The target was a Fis family transcriptional regulator from Cyanophyceae, and the sequence used may represent a single domain of that protein.

Target sequence: MEPVTITTAAVLGFIFTKSSETLIQKATEAVLNKIKQLRDNIIKPRLQKYKKAQDEIEKFDQGSEADLKVLETYLDLEMIEDKKFAEQVQSLANEINKEFEKQGQGSNVMNVYGGKAYQQNQNQGKIYNADTITIHEKP

The starting design was an 86-residue minibinder: SKKKEDKKELKMIFKKILKRLLKLAKKYGKKNGGSSKEAKKEIKKLLKEVDKIDPKKIAKKIRKFMKKYNFTRALKLFEKLMILQQ

Predicted starting complex, target first:
Amino acid sequence: MEPVTITTAAVLGFIFTKSSETLIQKATEAVLNKIKQLRDNIIKPRLQKYKKAQDEIEKFDQGSEADLKVLETYLDLEMIEDKKFAEQVQSLANEINKEFEKQGQGSNVMNVYGGKAYQQNQNQGKIYNADTITIHEKP
Amino acid sequence: SKKKEDKKELKMIFKKILKRLLKLAKKYGKKNGGSSKEAKKEIKKLLKEVDKIDPKKIAKKIRKFMKKYNFTRALKLFEKLMILQQ
Repeated sequence: MEPVTITTAAVLGFIFTKSSETLIQKATEAVLNKIKQLRDNIIKPRLQKYKKAQDEIEKFDQGSEADLKVLETYLDLEMIEDKKFAEQVQSLANEINKEFEKQGQGSNVMNVYGGKAYQQNQNQGKIYNADTITIHEKP
Repeated sequence: SKKKEDKKELKMIFKKILKRLLKLAKKYGKKNGGSSKEAKKEIKKLLKEVDKIDPKKIAKKIRKFMKKYNFTRALKLFEKLMILQQ
């Protein structure tokens, strides 16, 4: 598989939502370890010093939905003028893509599944924040 | 206290952005040959002020600095961060 640029939105959508869980359950131990490394050893340590980002990480860890726009904002702060960190994220994300392709799960899995999950997360936020939304306002 | 923790986090964000802008000021001066020295001096002054003056005042100064030197992408990120701190 040829390397591609994987968006930060797609990375967050893949590693901080439940939307990829069926795909992850089919994954090899090697793929699962790379996902945990990207989430727990590379991205979380950069974000957990920010209280608001840590609050969202804790929601995810407890089984709830994190606000990915919050996580993305702090991740962008950590990536600004940090080429080494940005390359770490891209490299590991591309390794995950390659492993899923070897398993026959398709090409560019991180962007496809992660991007969709990010958009779904943002649509849920819009529903809660709309002036006329009724989901939380119903008894 | 939540107010004390919010203020501490805000100062950390200001320092992080200013340190990253120092890296950008080095690149800007190399490409344009002009104002890198002045931008670095202003950033260092802002860094000294982060712990001394009201966060709302320092945020205004950082915003003004980014506009003066055309750090458009950093300014967009800064505005997102300021919204999160409200």

The site centred on a target helix bearing nonpolar surface (Val70, Thr73, Tyr74, Leu77, Ile80) alongside acidic residues (Asp76, Glu78, Glu81), and extended to the segment from Lys49 to Lys52. The binder faced it with helices 1 and 4. All structures and binding effects described here were computed, and would require confirmation by experiment. Each mutant was built on and compared with the best design so far, termed the reference, and its replacements were carried forward only if it became the new reference.

## Mutant 1

Lys80Arg with Leu84Phe was predicted to diminish binding greatly. In binder helix 4, Lys80 had only grazed target Thr73, whereas arginine formed salt bridges with target Glu72 and Asp76 but lay near the positive Lys69. Phenylalanine kept leucine's contacts with target Val70, Thr73 and Tyr74 and added Lys52 and Lys69. Repulsion or ring bulk may have outweighed these additions.

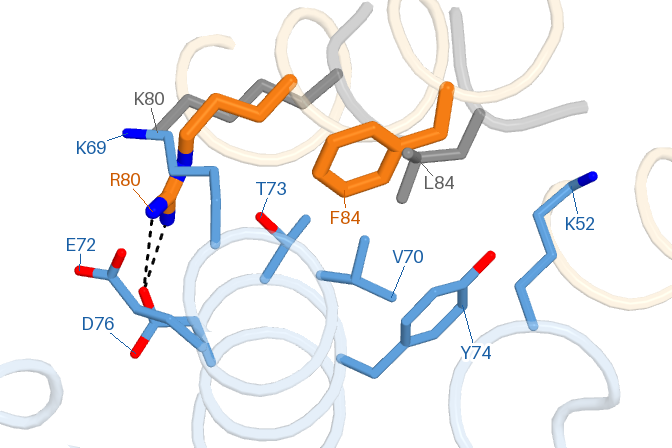
Binder Leu84Phe and Lys80Arg, with old side chains gray and new ones orange, beside target residues in blue, including Lys69, Glu72, Thr73 and Asp76. Dashes in these pictures mark polar contacts in a single prediction; a bond that most other predictions lack is treated as absent in the text.

## Mutant 2

Combining Met12Glu and Leu77Lys sharply diminished predicted binding. Binder Met12 had rested against target Lys49 and Tyr50, and binder Leu77 against target Thr73 and Asp76. The mutant could not be placed reliably, but charging two nonpolar contact residues plausibly disrupted their packing.

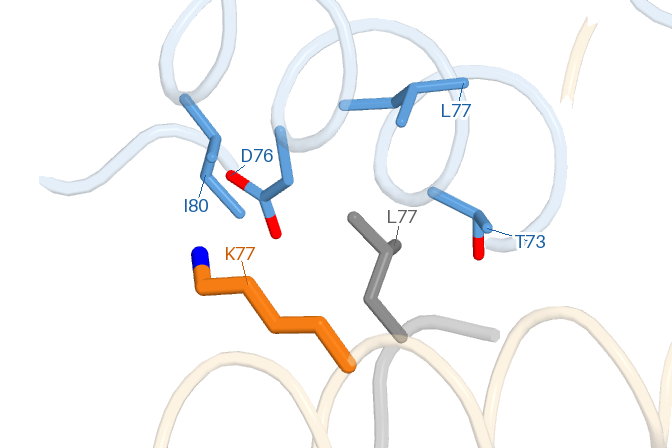
Binder Leu77Lys with target Thr73, Asp76, Leu77 and Ile80.

## Mutant 3

Ala74Leu and Leu77Gln, both in helix 4, were predicted to diminish binding severely. Unlike alanine, the new leucine reached target Ile80. Glutamine exchanged packing against target Thr73 and Asp76 for a hydrogen bond to the Thr73 backbone and contact with Ile80. Binder Ile13 meanwhile lost target Leu77, suggesting that the new contacts came at the expense of central packing.

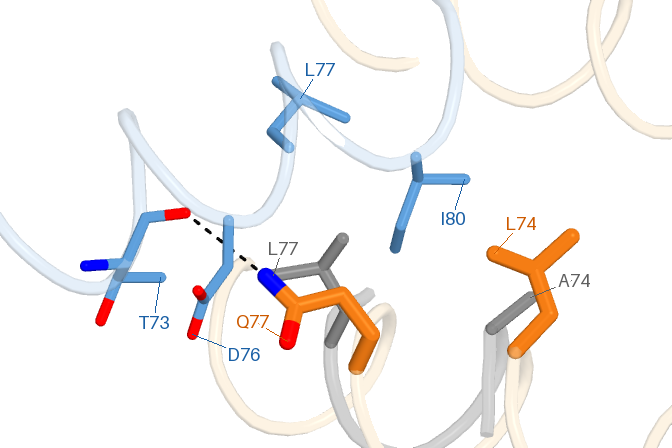
Binder Leu77Gln and Ala74Leu with target Thr73, Asp76, Leu77 and Ile80.

## Mutant 4

With Lys80Pro and Leu84Ala, predicted binding was greatly diminished, and no dependable bound arrangement emerged. Proline, replacing a lysine at the margin of the interface, may have distorted helix 4, while alanine was probably too short to cover target Val70, Thr73 and Tyr74.

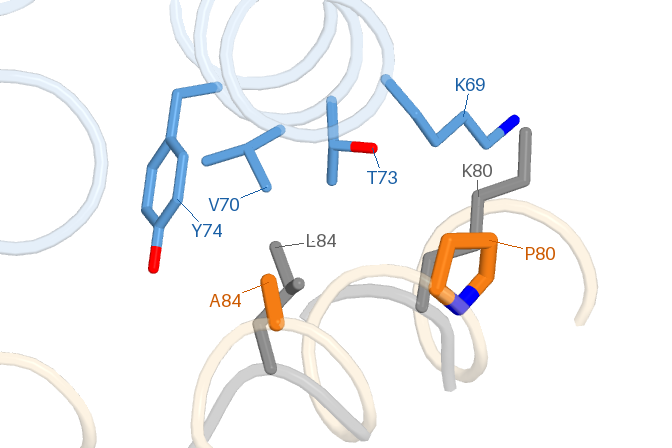
Binder Leu84Ala and Lys80Pro with target Lys69, Val70, Thr73 and Tyr74.

## Mutant 5

The pair Leu24Val and Leu84Trp was predicted to diminish binding substantially. Binder position 24, in helix 1, made no persistent target contact before or after. Tryptophan retained target Val70 and Thr73, added Lys52 and Lys69, and hydrogen-bonded through its backbone to Lys52, but lost Tyr74. The large ring may have fitted less well than leucine.

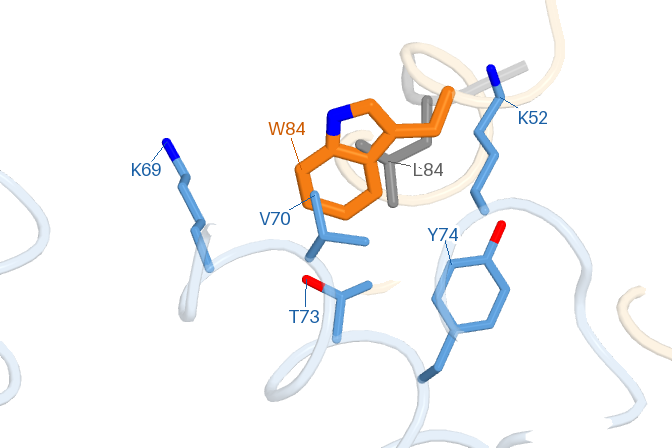
Binder Leu84Trp with target Lys52, Lys69, Val70, Thr73 and Tyr74.

## Mutant 6

Asp6Gly together with Leu77Arg strongly diminished modelled binding and left the binder's placement uncertain. Binder Asp6 had no stable target contact, but glycine could have loosened helix 1. Arginine might have been expected to pair with target Asp76, yet, like lysine earlier, it removed a nonpolar side chain from beside target Thr73.

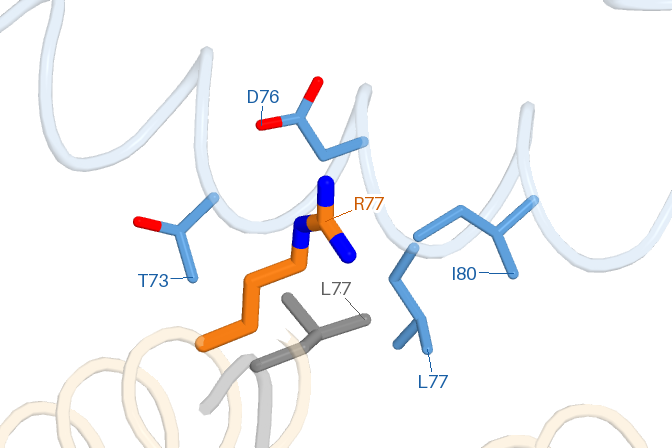
Binder Leu77Arg with target Thr73, Asp76, Leu77 and Ile80.

## Mutant 7

Glu9Phe and Lys80Glu were predicted to diminish binding greatly. Phenylalanine in helix 1 kept target Tyr50 and gained Tyr74, but forfeited glutamate's hydrogen bond to the target Lys51 backbone. Binder Glu80 formed a salt bridge with target Lys69, while binder Met12 lost target Lys49. The losses along helix 1 possibly mattered more than the new charge pair.

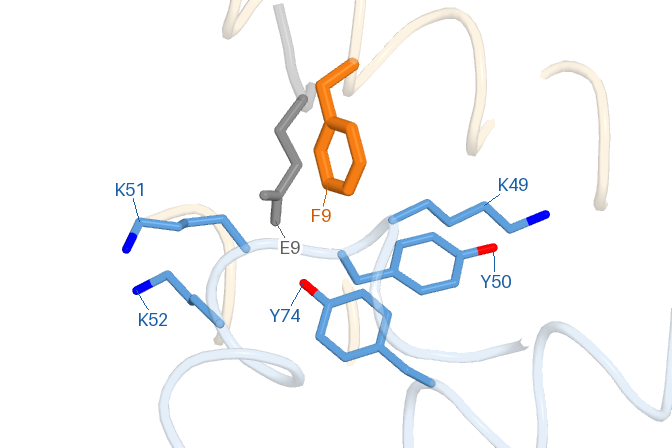
Binder Glu9Phe with target Lys49, Tyr50, Lys51, Lys52 and Tyr74.

## Mutant 8

After Ile13Met and Lys80Ile, predicted binding was much diminished. Binder Ile13 had spanned target Tyr50 and Leu77, linking the two parts of the site, whereas Lys80 had been peripheral. Flexible methionine may have filled that space less well, although no trustworthy complex was available to show the new contacts.

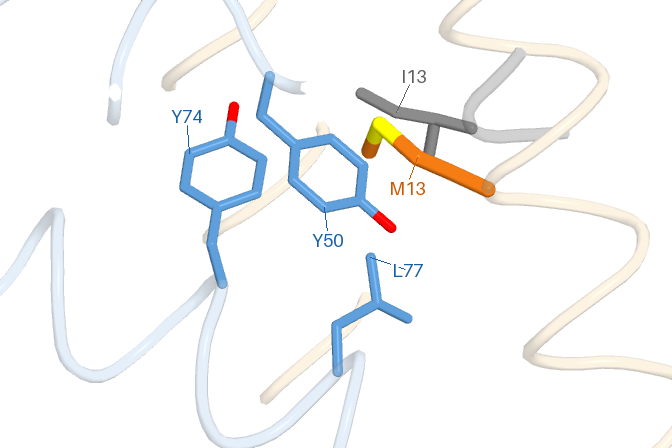
Binder Ile13Met with target Tyr50, Tyr74 and Leu77.

## Mutant 9

Glu9Trp with Leu77Val was expected to diminish binding severely. The bound geometry remained unresolved. Tryptophan presumably could not reproduce glutamate's hydrogen bond to the target Lys51 backbone, and valine, shorter and less suited to helices than leucine, may have fallen short of target Thr73 and Asp76.

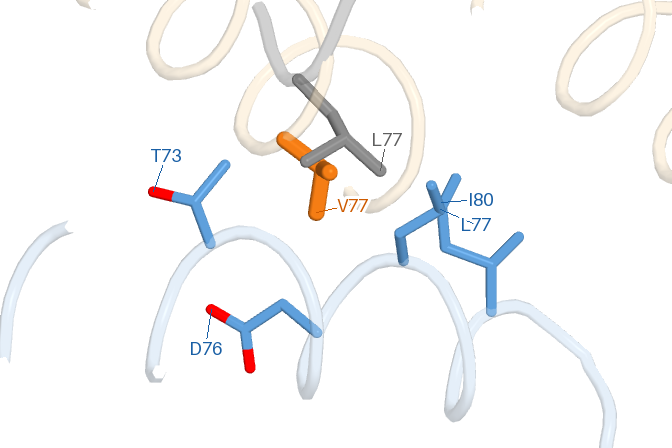
Binder Leu77Val with target Thr73, Asp76, Leu77 and Ile80.

## Mutant 10

Introducing Ile13Gly and Leu84Trp greatly diminished computed binding. Glycine lost target Tyr50 and scarcely reached target Leu77. Tryptophan kept leucine's partners and added target Lys52 and Lys69, with hydrogen bonds to Lys52 and Thr73. Binder Lys80 gained a salt bridge to target Glu72, but binder Leu81 lost target Thr73. Gains at the edge apparently did not offset lost central packing.

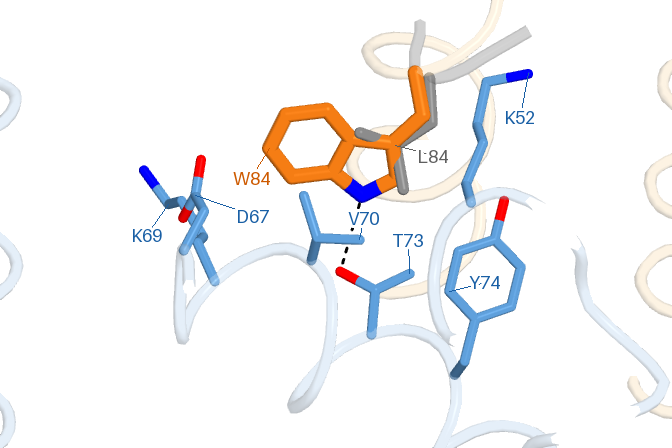
Binder Leu84Trp with target Lys52, Asp67, Lys69, Val70, Thr73 and Tyr74.

## Mutant 11

Lys27Tyr and Lys80Asn were predicted to diminish binding, though less drastically than the preceding pairs. Binder position 27, in helix 1, stayed without a lasting target contact. Asparagine brushed target Lys69 as well as Thr73, and binder Leu77 gained target Ile80. These contacts did not explain the decline.

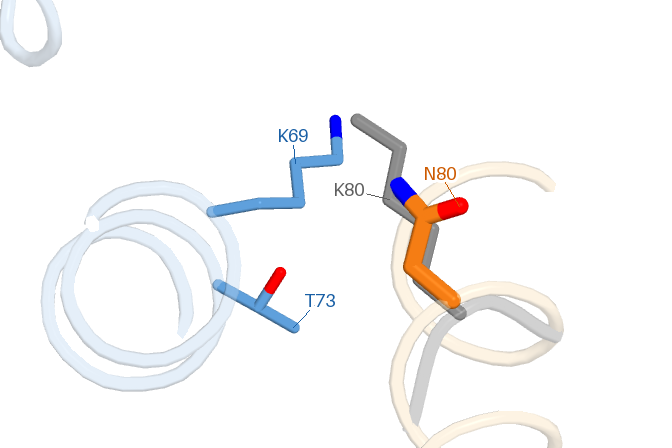
Binder Lys80Asn with target Lys69 and Thr73.

## Mutant 12

For Lys16Ala with Leu84Trp, the prediction was sharply diminished binding. In helix 1, alanine relieved a close approach to target Lys49 but gave up the salt bridge to target Glu78 and most contact with target Leu77, which binder Ile13 also lost. Tryptophan traded target Tyr74 for Lys69. New hydrogen bonds from binder Glu9 and Arg20 seemingly did not compensate.

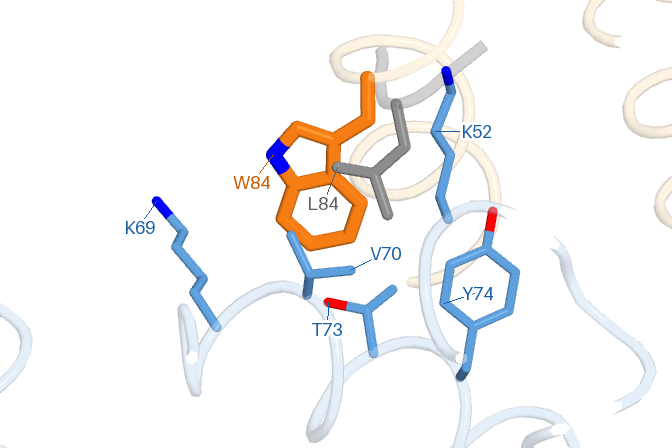
Binder Leu84Trp with target Lys52, Lys69, Val70, Thr73 and Tyr74.

## Mutant 13

Leu24Trp and Ala74Ser were predicted to diminish binding greatly. Binder position 24 still had no consistent target partner, and serine only skimmed target Ile80, so the contacts offered little explanation. Packing within the binder may have suffered.

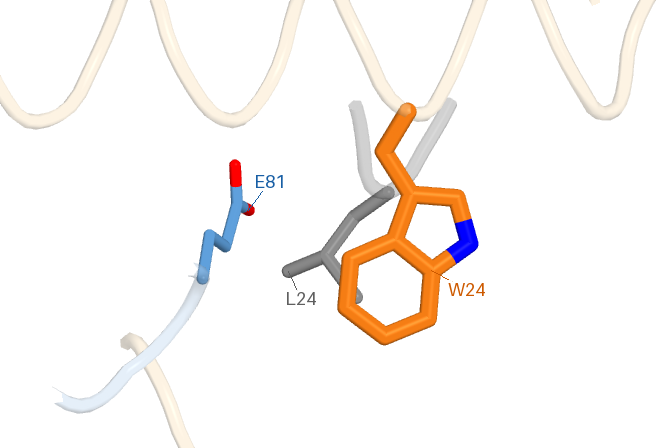
Binder Leu24Trp with target Glu81.

## Mutant 14

Lys19Arg and Lys23Arg, both in helix 1, were predicted to boost binding, and this mutant became the reference. Binder position 19 came into light contact with target Glu81, and position 23 progressed from grazing that residue to hydrogen-bonding with its backbone. Binder Leu77 also gained target Ile80, and the binder Leu84 backbone bonded to target Lys52. Arginine's reach and hydrogen-bond donors probably suited this acidic end of the site, although neither replacement was tested alone.

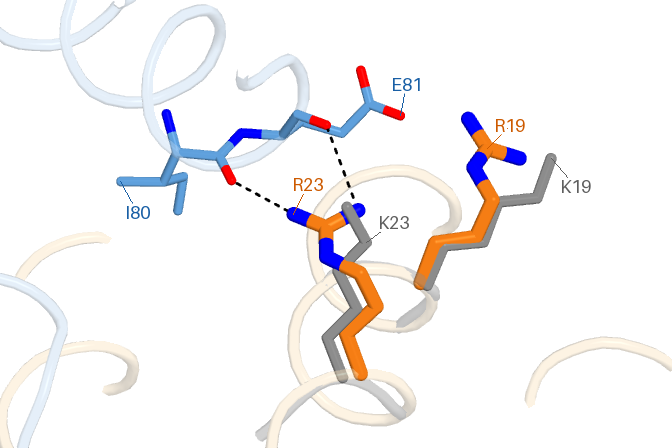
Binder Lys23Arg and Lys19Arg with target Ile80 and Glu81, the old binder superimposed on the new pose.

## Mutant 15

Adding Arg20Tyr and Ser36Gly boosted predicted binding, and both were carried forward with Arg19 and Arg23. Tyrosine in helix 1 lay against target Ile80, as arginine had, while binder position 36, in helix 2, remained outside the interface. An aromatic ring may have suited the nonpolar isoleucine better, but the unchanged contacts left the cause open.

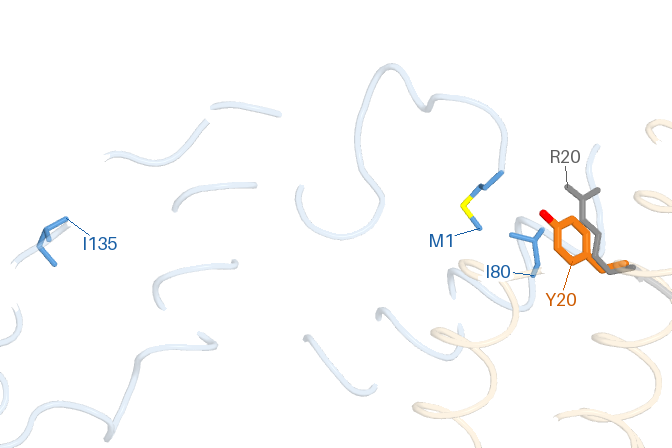
Binder Arg20Tyr with target Met1, Ile80 and Ile135.

## Mutant 16

Relative to this new reference, Ile17Leu and Tyr20Asp were predicted to diminish binding greatly and were not retained. Leucine kept little of isoleucine's contact with target Leu77, and aspartate met target Glu81 instead of Ile80. Despite gains elsewhere, including a salt bridge from binder Asp6 to target Lys52, binder Lys16 lost its salt bridge to target Glu78. Weaker packing and repulsion between acids were both plausible causes.

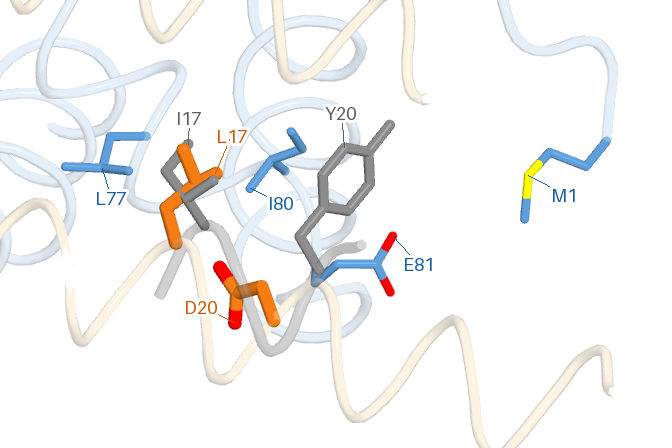
Binder Tyr20Asp and Ile17Leu with target Met1, Leu77, Ile80 and Glu81.

## The final design and the target's preferences

Mutant 15 was the best design overall. Its four replacements, Lys19Arg, Arg20Tyr, Lys23Arg and Ser36Gly, were together predicted to boost binding greatly over the start, and its interface was modelled with confidence.

Final sequence: SKKKEDKKELKMIFKKILRYLLRLAKKYGKKNGGSGKEAKKEIKKLLKEVDKIDPKKIAKKIRKFMKKYNFTRALKLFEKLMILQQ

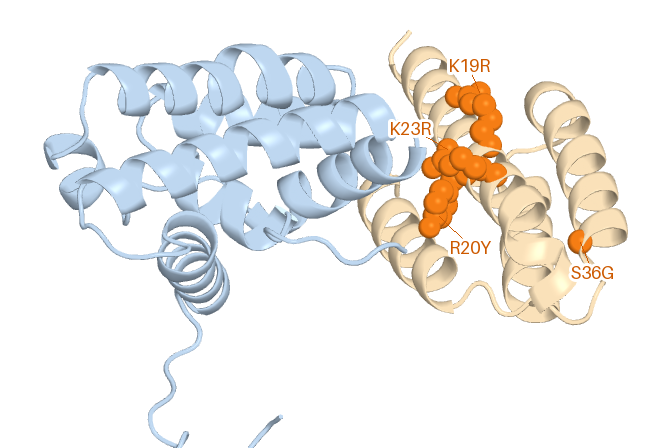
The final complex, with the target pale blue, the binder pale orange and side chains differing from the start as orange spheres.

The predictions favored an aliphatic centre, with binder Ile13 and Ile17 against target Leu77, and binder Leu77, Leu81 and Leu84 along the target helix from Val70 to Ile80. At one end, binder Met12 covered target Lys49 and Tyr50, while binder Glu9 and Gln85 hydrogen-bonded to the target Lys51 backbone and Tyr74, respectively. At the other, the favored arrangement set binder Tyr20 on target Ile80 among long basic side chains: binder Lys16 formed salt bridges with target Glu78 and Glu81, Arg19 paired with target Glu81, and Arg23 bonded to the target backbone at Ile80 and Glu81.

Because replacements came in pairs, individual liabilities remained inferences. The predictions disfavored mutants with charged, polar or shorter residues at binder position 77, aromatics or alanine at 84, aromatics at 9, acids at 12 or 20, or loss of Ile13, Lys16 or Ile17. Extra contacts alone were a poor guide: the favored designs preserved the nonpolar centre and presented arginines to the acidic edge.